An arginine stands out on one helix of ribosome-binding factor A from a candidate division Zixibacteria bacterium, with acidic side chains farther along the helix and hydrophobic ones nearby. This protein is the target, and the binder is a nanobody. All structures and effects on binding described here come from computation, and none is an experimental result.

Target sequence: MKNFNRTDRVKAQMIRDISEYFDTELADKIKGMVTITYVKLSKDLRYASVYFSYLGEEVNRESVYSFMDRHKNNVRAYLGKVMKIRHIPEIIFKFDPSIEEGIRIEQLLHEINNDKRE

Starting nanobody: EVQLVESGGGLVQAGGSLRLSCVASGIDYDLFAMAWYRQPPGNERDWVATILVRKTLYADSVKGRFTVSRDNAKNTLYLQMNSLEPEDTATYYCWDYRNKIWGQGTLVTVSS

Backbone model:
Amino acid sequence: MKNFNRTDRVKAQMIRDISEYFDTELADKIKGMVTITYVKLSKDLRYASVYFSYLGEEVNRESVYSFMDRHKNNVRAYLGKVMKIRHIPEIIFKFDPSIEEGIRIEQLLHEINNDKRE
Amino acid sequence: EVQLVESGGGLVQAGGSLRLSCVASGIDYDLFAMAWYRQPPGNERDWVATILVRKTLYADSVKGRFTVSRDNAKNTLYLQMNSLEPEDTATYYCWDYRNKIWGQGTLVTVSS
Repeated sequence: MKNFNRTDRVKAQMIRDISEYFDTELADKIKGMVTITYVKLSKDLRYASVYFSYLGEEVNRESVYSFMDRHKNNVRAYLGKVMKIRHIPEIIFKFDPSIEEGIRIEQLLHEINNDKRE
Repeated sequence: EVQLVESGGGLVQAGGSLRLSCVASGIDYDLFAMAWYRQPPGNERDWVATILVRKTLYADSVKGRFTVSRDNAKNTLYLQMNSLEPEDTATYYCWDYRNKIWGQGTLVTVSS
């Protein structure tokens, strides 16, 4: 079977739930946009490396990473409320530049700024 | 091994519509971060659209005419192209941001 096993289902659900938490609770506090690209789970399922791309001005990159790191325990607590699994892995955020490397950043920033206009 | 196969390209008249498909094989998870690119004849590969977990982004040149979507049960990414113009003539590729792989491409030709 080329489809999911249990670990892959957990990864997919983590991506979905973390992304929802960020969009609803944290997005307005970030200059630019963060998107989760994938998750790696440790073999013992104790740690989750959560990879994210930053879409925004370079000057803000380090502060956005620090923001993500400071909120990792809040993210884990949220996952504990919404996921139906016995043990939520500890969260480690890691930068993934793949999306910004694949497209012109000006086009992407224009789209993000239009979505954040209120 | 992850592979992407595009299909649905062909010859279409200006003003027409076409739907491209990109079937992913060798993956065991949902398609969360994927993109469409195109390469016009004699030119570089240009970004067309990106689909993320909760957001879809489009190049200005296709906004309002193209729609990207996916069917995770079929591991398939779609590009619905409406109101086609001759400038849309290109080989269209799908891109998987996680695995960093391209499909083989499907040719779209828009005649006037």

Residues are numbered sequentially along each chain, without an antibody numbering scheme. Every edit is in the binder, and each trial is compared with the current lead, initially the starting nanobody.

## Trial 1: position 50

Thr50, in CDR2, only grazes target Ile103. What happens with asparagine in place of Thr50?

Prediction: The variant scores far below the current lead, and no reliable binding pose emerges. A more polar amide may be a poor neighbour for isoleucine.

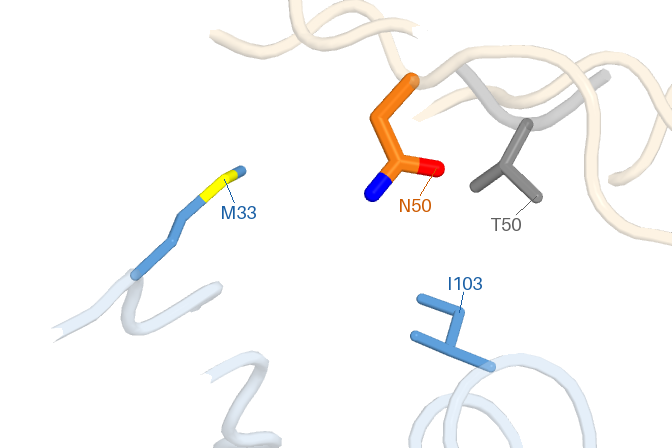
Asparagine in place of Thr50, near target Met33 and Ile103, with the old side chain gray, the new one orange and target residues blue. Here and below, any dashes link polar atoms that lie close in one sampled model; only those that persist from model to model count as bonds in the text.

## Trial 2: position 30

Asp30, in CDR1, rests against target Phe4 and forms a salt bridge with target Arg16. How does glutamate in place of Asp30 fare?

Prediction: It scores about level with the current lead and is not kept. The longer acid retains the salt bridge and trades target Phe4 for Ala12, apparently an even exchange.

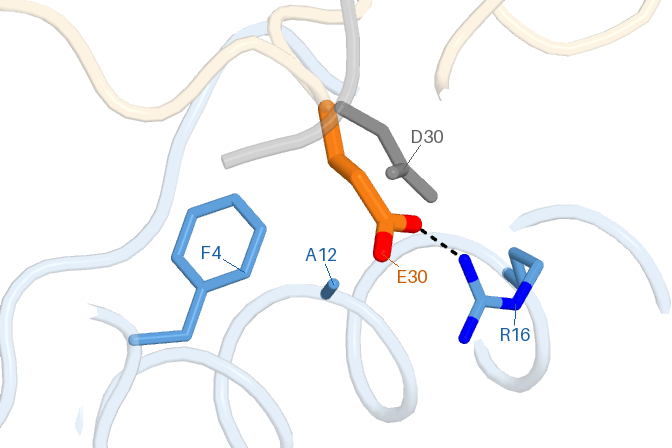
Glutamate in place of Asp30, with target Phe4, Ala12 and Arg16.

## Trial 3: position 97

Tyr97, in CDR3, lies against target Ser98 and Ile99. What does phenylalanine in place of Tyr97 do?

Prediction: The two designs score much the same, so tyrosine stays. Phenylalanine keeps both contacts and adds target Gly102 and Ile103, suggesting that the hydroxyl is dispensable here.

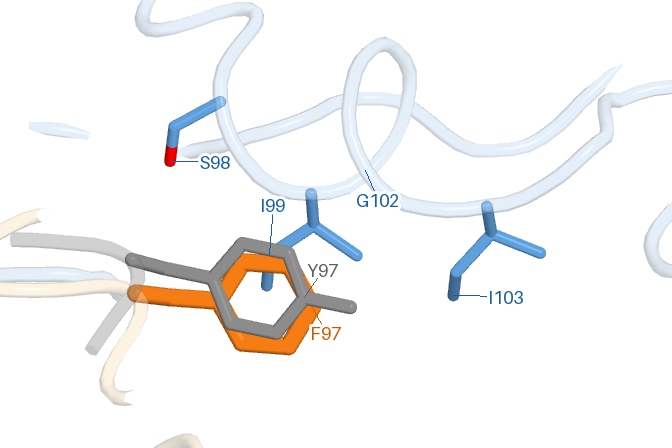
Phenylalanine in place of Tyr97, with target Ser98, Ile99, Gly102 and Ile103.

## Trial 4: position 50

What about lysine in place of Thr50, the residue that brushes target Ile103?

Prediction: This scores far below the current lead, with no dependable pose. As with asparagine, the likely trouble is a longer, more polar side chain beside a hydrophobic surface.

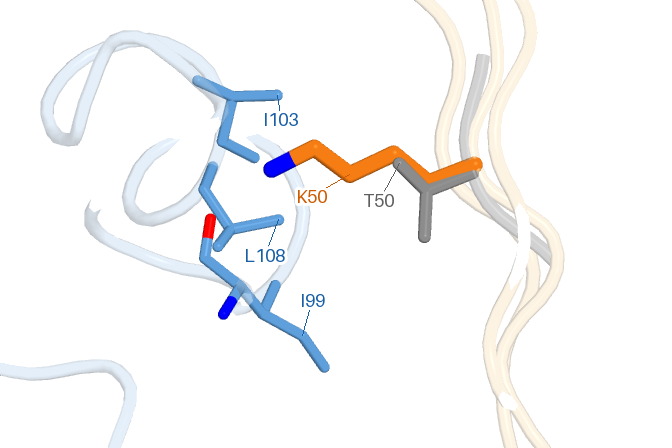
Lysine in place of Thr50, laid onto the earlier design's pose, with target Ile99, Ile103 and Leu108.

## Trial 5: position 52

Leu52, in CDR2, sits on target Met33 and Thr35. How does phenylalanine in place of Leu52 compare?

Prediction: It scores roughly even with the current lead, and leucine stays. The ring also reaches target Leu55 and Ile99, but binder Phe32 leaves target Ala12, so gains and losses may cancel.

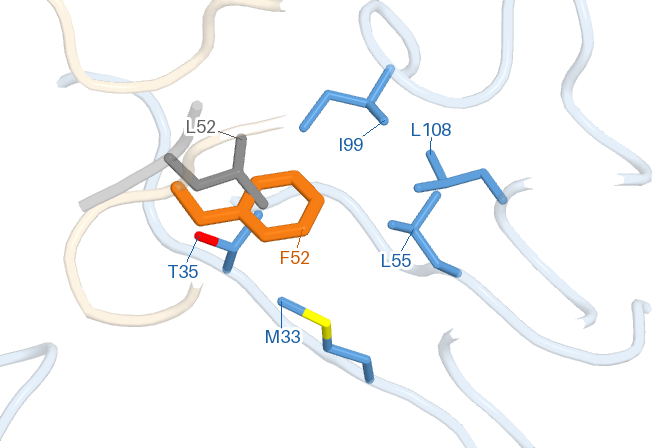
Phenylalanine in place of Leu52, with target Met33, Thr35, Leu55 and Ile99.

## Trial 6: position 52

What follows from tryptophan in place of Leu52, over the same target Met33 and Thr35?

Prediction: The design scores far below the current lead and finds no convincing pose. Since phenylalanine is tolerated, the double ring probably exceeds the available room.

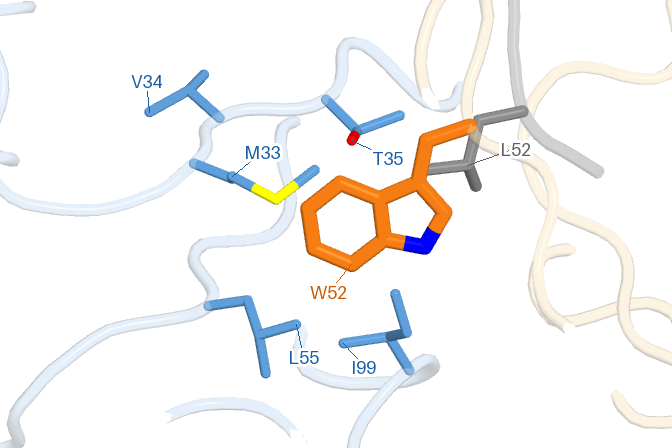
Tryptophan in place of Leu52, with target Met33, Thr35 and Ile99.

## Trial 7: positions 33 and 55

Ala33, in CDR1, has no lasting target contact, while Lys55, in CDR2, touches target Met33 and pairs with target Asp115. What comes of asparagine in place of Ala33 and arginine in place of Lys55?

Prediction: Together they score far above the current lead, and both are carried forward. Asn33 hydrogen-bonds to target Thr35 and the backbone of Ile36, and touches Ile99. Arg55 keeps lysine's partners, and binder Thr50 settles against target Ile103. The new hydrogen bonds to a strand are a plausible cause, but neither edit is tested alone.

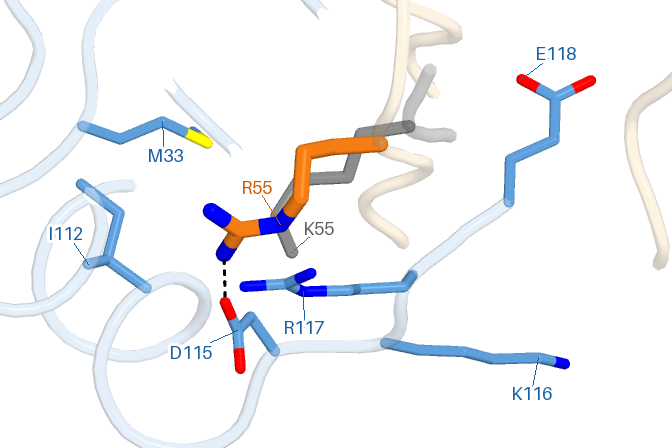
Arginine in place of Lys55, with target Met33 and Asp115.

## Trial 8: positions 28 and 98

Asp28, in CDR1, lies near the like charge of target Asp8, and Arg98, in CDR3, leans on target Tyr38. What is the effect of valine in place of Asp28 and tryptophan in place of Arg98?

Prediction: The pair scores far below the current lead. Trp98 still meets target Tyr38 and Val28 hardly reaches target Asp8, while binder Asp30, Asn72 and Asn75 lose their bonds to target Lys2. Those losses may outweigh any relief from repulsion, though either edit could be responsible.

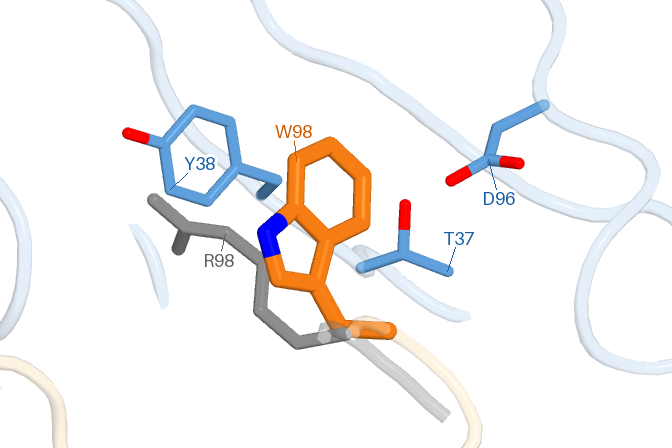
Tryptophan in place of Arg98, with target Thr37, Tyr38 and Asp96.

## Trial 9: positions 52 and 54

Leu52 now covers target Met33, Thr35 and Ile99. Arg54, also in CDR2, lies along target Ser19, Glu20 and Asp23, forming a salt bridge with the last. What happens with glycine in place of Leu52 and tryptophan in place of Arg54?

Prediction: The result scores far below the current lead. The binder adopts a different pose, with Trp54 hydrogen-bonded to target Glu20 and Asp23 and Gly52 making little contact. Lost hydrophobic packing and the lost charge could both contribute.

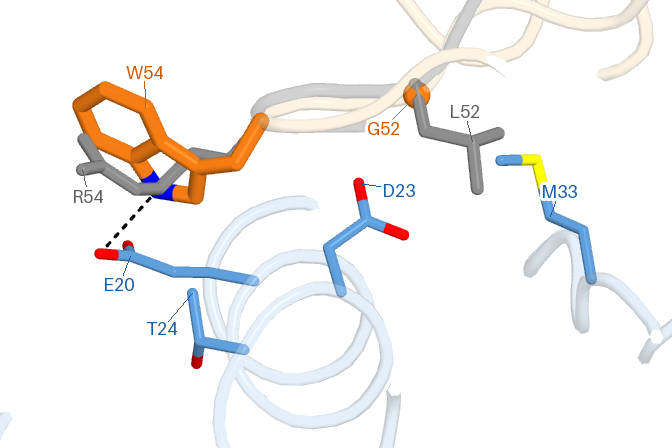
Glycine in place of Leu52 and tryptophan in place of Arg54, with the old binder laid onto the new pose and target Glu20, Asp23, Thr24 and Met33.

## Trial 10: position 30

In the current lead, Asp30 forms salt bridges with target Lys2 and Arg16. How does glutamate in place of Asp30 fare in this setting?

Prediction: It scores above the current lead and takes over that role. Glu30 gives up target Lys2, keeps Arg16 and nestles against both Phe4 and Ala12. Binder Tyr29 gains contact with target Asp8, and binder Arg54 adds a salt bridge to target Glu20. The same edit makes little difference in trial 2, so the extra reach seems to help only alongside one or both edits from trial 7.

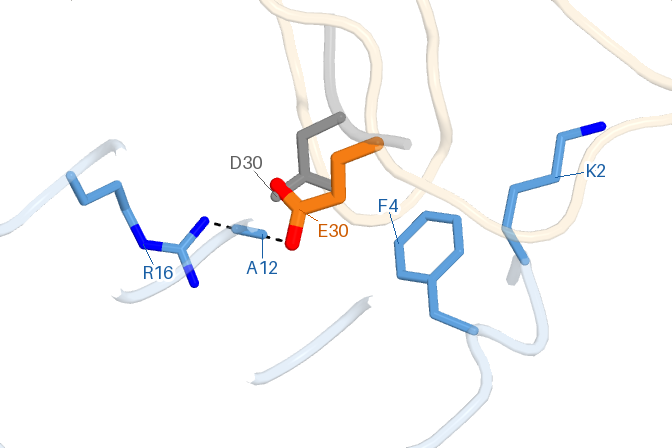
Glutamate in place of Asp30, with target Lys2, Phe4, Ala12 and Arg16.

## Trial 11: positions 30 and 97

Glu30 touches target Phe4 and Ala12 and pairs with Arg16, while Tyr97 now rests on target Ile99 and Ile103. What do lysine in place of Glu30 and valine in place of Tyr97 bring?

Prediction: With no trustworthy pose, the variant scores far below the current lead. Lysine would face a like charge in target Arg16 and valine would cover less of the isoleucines, and either might be enough.

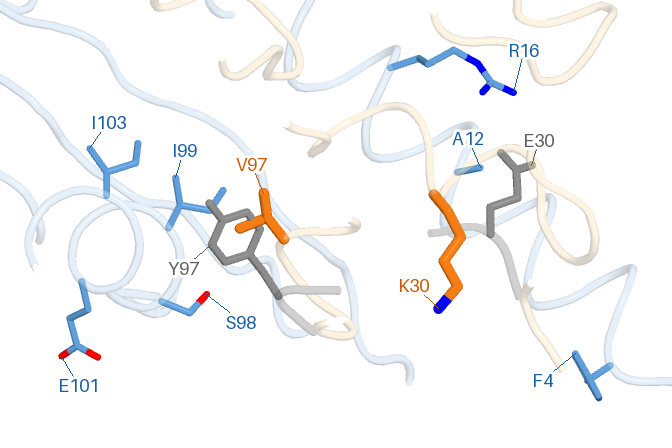
Lysine in place of Glu30 and valine in place of Tyr97, with target Arg16, Ile99 and Ile103.

## Trial 12: positions 55 and 97

Arg55 now bridges target Asp23 and Asp115 beside Met33, and Tyr97 contacts target Ile99 and Ile103. How does the binder do with valine in place of Arg55 and threonine in place of Tyr97?

Prediction: It scores far below the current lead, and its placement is uncertain. Removing both a bridging charge and an aromatic ring probably weakens two anchors at once.

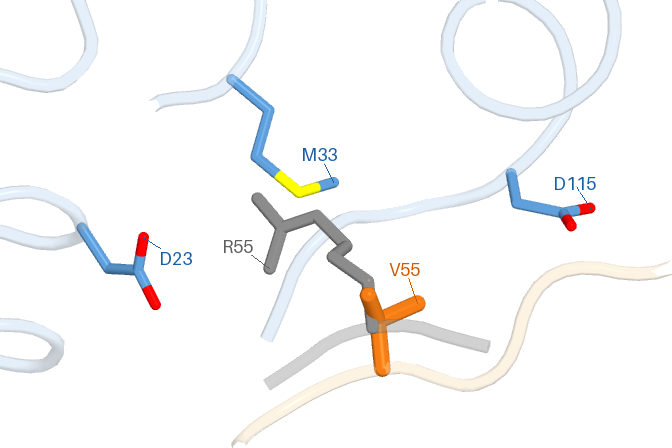
Valine in place of Arg55, with target Asp23, Met33 and Asp115.

## Trial 13: positions 33 and 55

Asn33 hydrogen-bonds to target Thr35 and Ile36, and Arg55 pairs with target Asp23 and Asp115. What about tyrosine in place of Asn33 and histidine in place of Arg55?

Prediction: This combination scores far below the current lead. Tyr33 bonds instead to target Ser53 and the backbone of Ile99. His55, shorter and mostly neutral, hydrogen-bonds to target Asp23 but forms neither salt bridge. The new bonds appear to be poor substitutes, though the two effects cannot be separated.

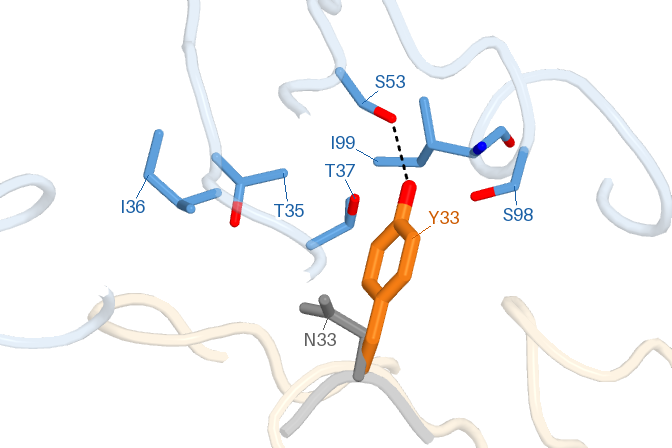
Tyrosine in place of Asn33, with target Thr35, Ile36, Ser53 and Ile99.

## Trial 14: positions 54 and 59

Arg54 forms salt bridges with target Glu20 and Asp23, whereas Ala59, in CDR2, just skims target Gln107. What results from tyrosine in place of Arg54 and asparagine in place of Ala59?

Prediction: The edited binder scores far below the current lead. Tyr54 lies on the same helix without the salt bridges, and Asn59 remains peripheral. The missing charge is the likelier cause, but it is not isolated here.

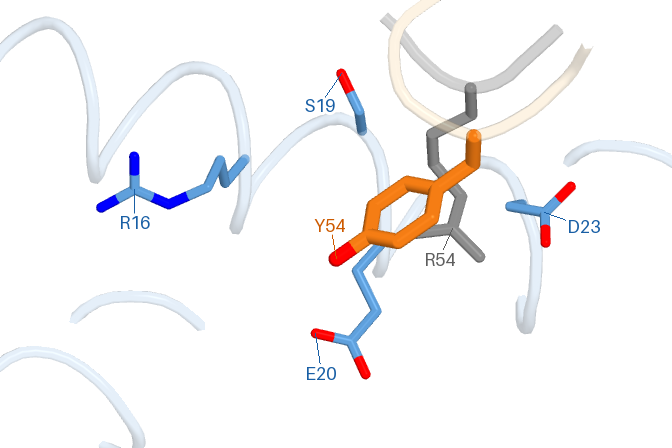
Tyrosine in place of Arg54, with target Ser19, Glu20 and Asp23.

## Trial 15: position 98

Arg98 leans on target Tyr38. What does histidine in place of Arg98 do?

Prediction: It scores below the current lead. His98 still touches target Tyr38, while contacts elsewhere are both gained and lost, so they offer no clear explanation.

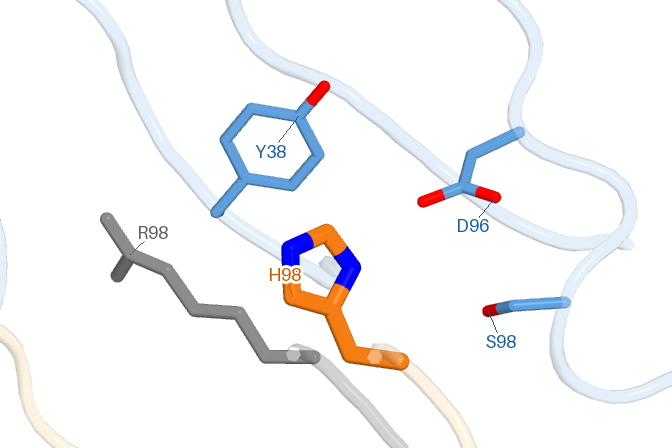
Histidine in place of Arg98, with target Tyr38, Asp96 and Ser98.

## Trial 16: position 28

Asp28 now hydrogen-bonds to target Asn5 while staying close to target Asp8. How does leucine in place of Asp28 compare?

Prediction: Leucine scores far below the current lead. It moves onto target Phe4 and the pose shifts, with binder Glu30 leaving that residue and binder Phe32 leaving target Ala12. Aspartate may help position CDR1 despite the nearby like charge.

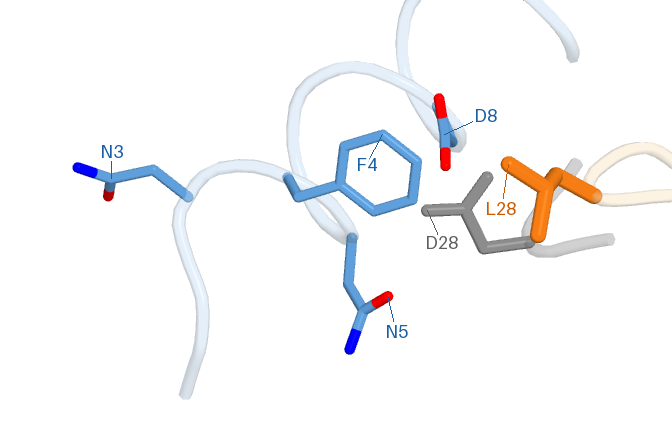
Leucine in place of Asp28, with target Phe4, Asn5 and Asp8.

## Trial 17: position 97

Tyr97 lies across target Ile99 and Ile103. What happens with glycine in place of Tyr97?

Prediction: The design scores far below the current lead. Gly97 scarcely meets target Ser98, and the CDR1 contacts rearrange. With phenylalanine tolerated earlier, the ring's cover of the isoleucines seems to be what counts, although glycine may also loosen the loop.

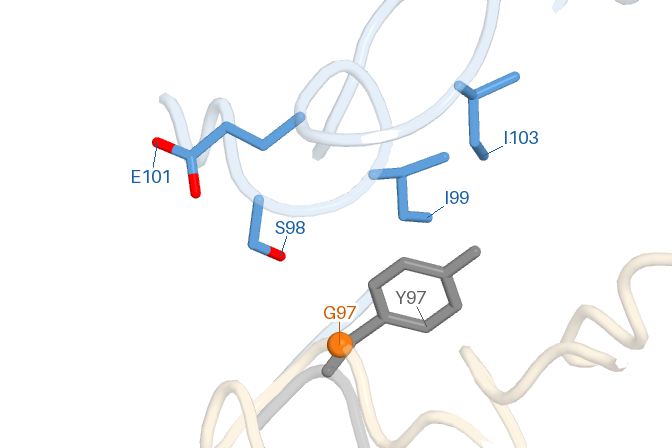
Glycine in place of Tyr97, with target Ser98, Ile99 and Ile103.

## Trial 18: positions 30 and 54

Glu30 pairs with target Arg16, and Arg54 with target Glu20 and Asp23. What comes of asparagine in place of Glu30 and lysine in place of Arg54?

Prediction: These edits score far below the current lead. Asn30 loses its salt bridge, Lys54 bridges only target Glu20, and binder Phe32 lifts off target Ala12 and Ile15. The hold on this helix probably suffers at both positions, in unknown proportion.

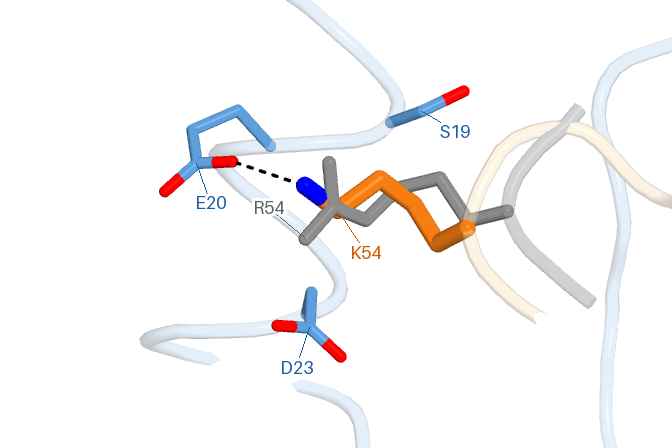
Lysine in place of Arg54, with target Ser19, Glu20 and Asp23.

## Trial 19: position 54

Arg54 lies along target Ser19, Glu20 and Asp23, pairing with both acids. How does tryptophan in place of Arg54 fare alone?

Prediction: The variant scores far below the current lead. Trp54 touches the same residues but makes no salt bridge, which suggests that bulk cannot replace positive charge here.

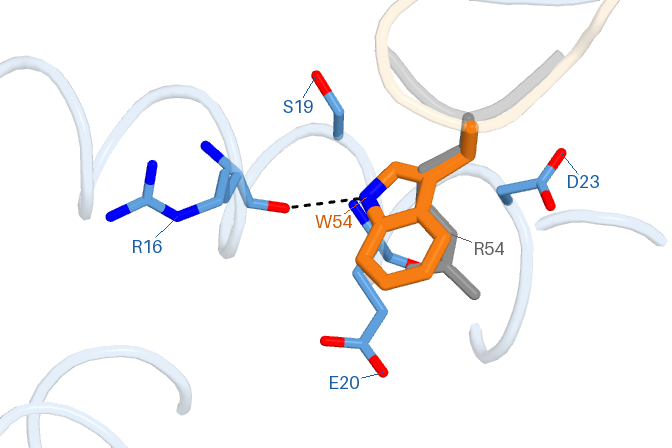
Tryptophan in place of Arg54, with target Arg16, Ser19, Glu20 and Asp23.

## What the target favors

The best design is the one from trial 10, carrying Glu30, Asn33 and Arg55. It scores far above the starting nanobody, and its predicted interface is moderately confident.

Final nanobody: EVQLVESGGGLVQAGGSLRLSCVASGIDYELFNMAWYRQPPGNERDWVATILVRRTLYADSVKGRFTVSRDNAKNTLYLQMNSLEPEDTATYYCWDYRNKIWGQGTLVTVSS

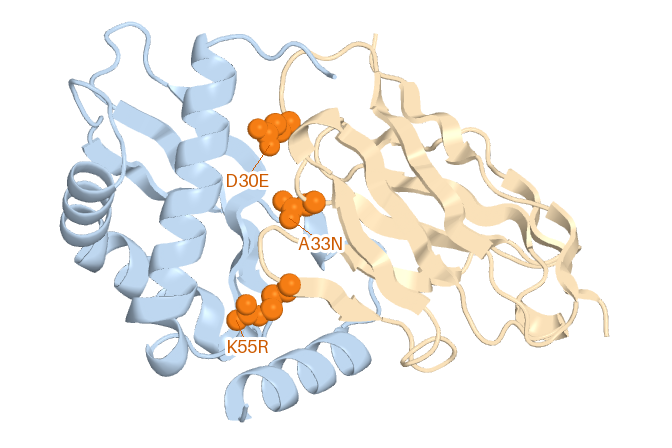
The final complex, with the target pale blue, the binder pale orange and side chains that differ from the start as orange spheres.

The predictions favor matched charges along the target's helix: glutamate at binder position 30 for Arg16, and arginine at 54 for Glu20 and Asp23. They also favor, as a pair, asparagine at 33 for hydrogen bonds to the target's strand and arginine at 55 for target Asp23 and Asp115.

The hydrophobic surface calls for side chains of the proper size. Leucine or phenylalanine at binder position 52 suits target Met33 and Thr35, tyrosine or phenylalanine at 97 suits target Ile99 and Ile103, and threonine fits at 50. Binder Asp28 and Arg98 are best retained.

The predictions argue against asparagine or lysine at 50, tryptophan at 52, aromatic rings at 54, glycine at 97 and leucine at 28, even though the last removes an apparent charge conflict.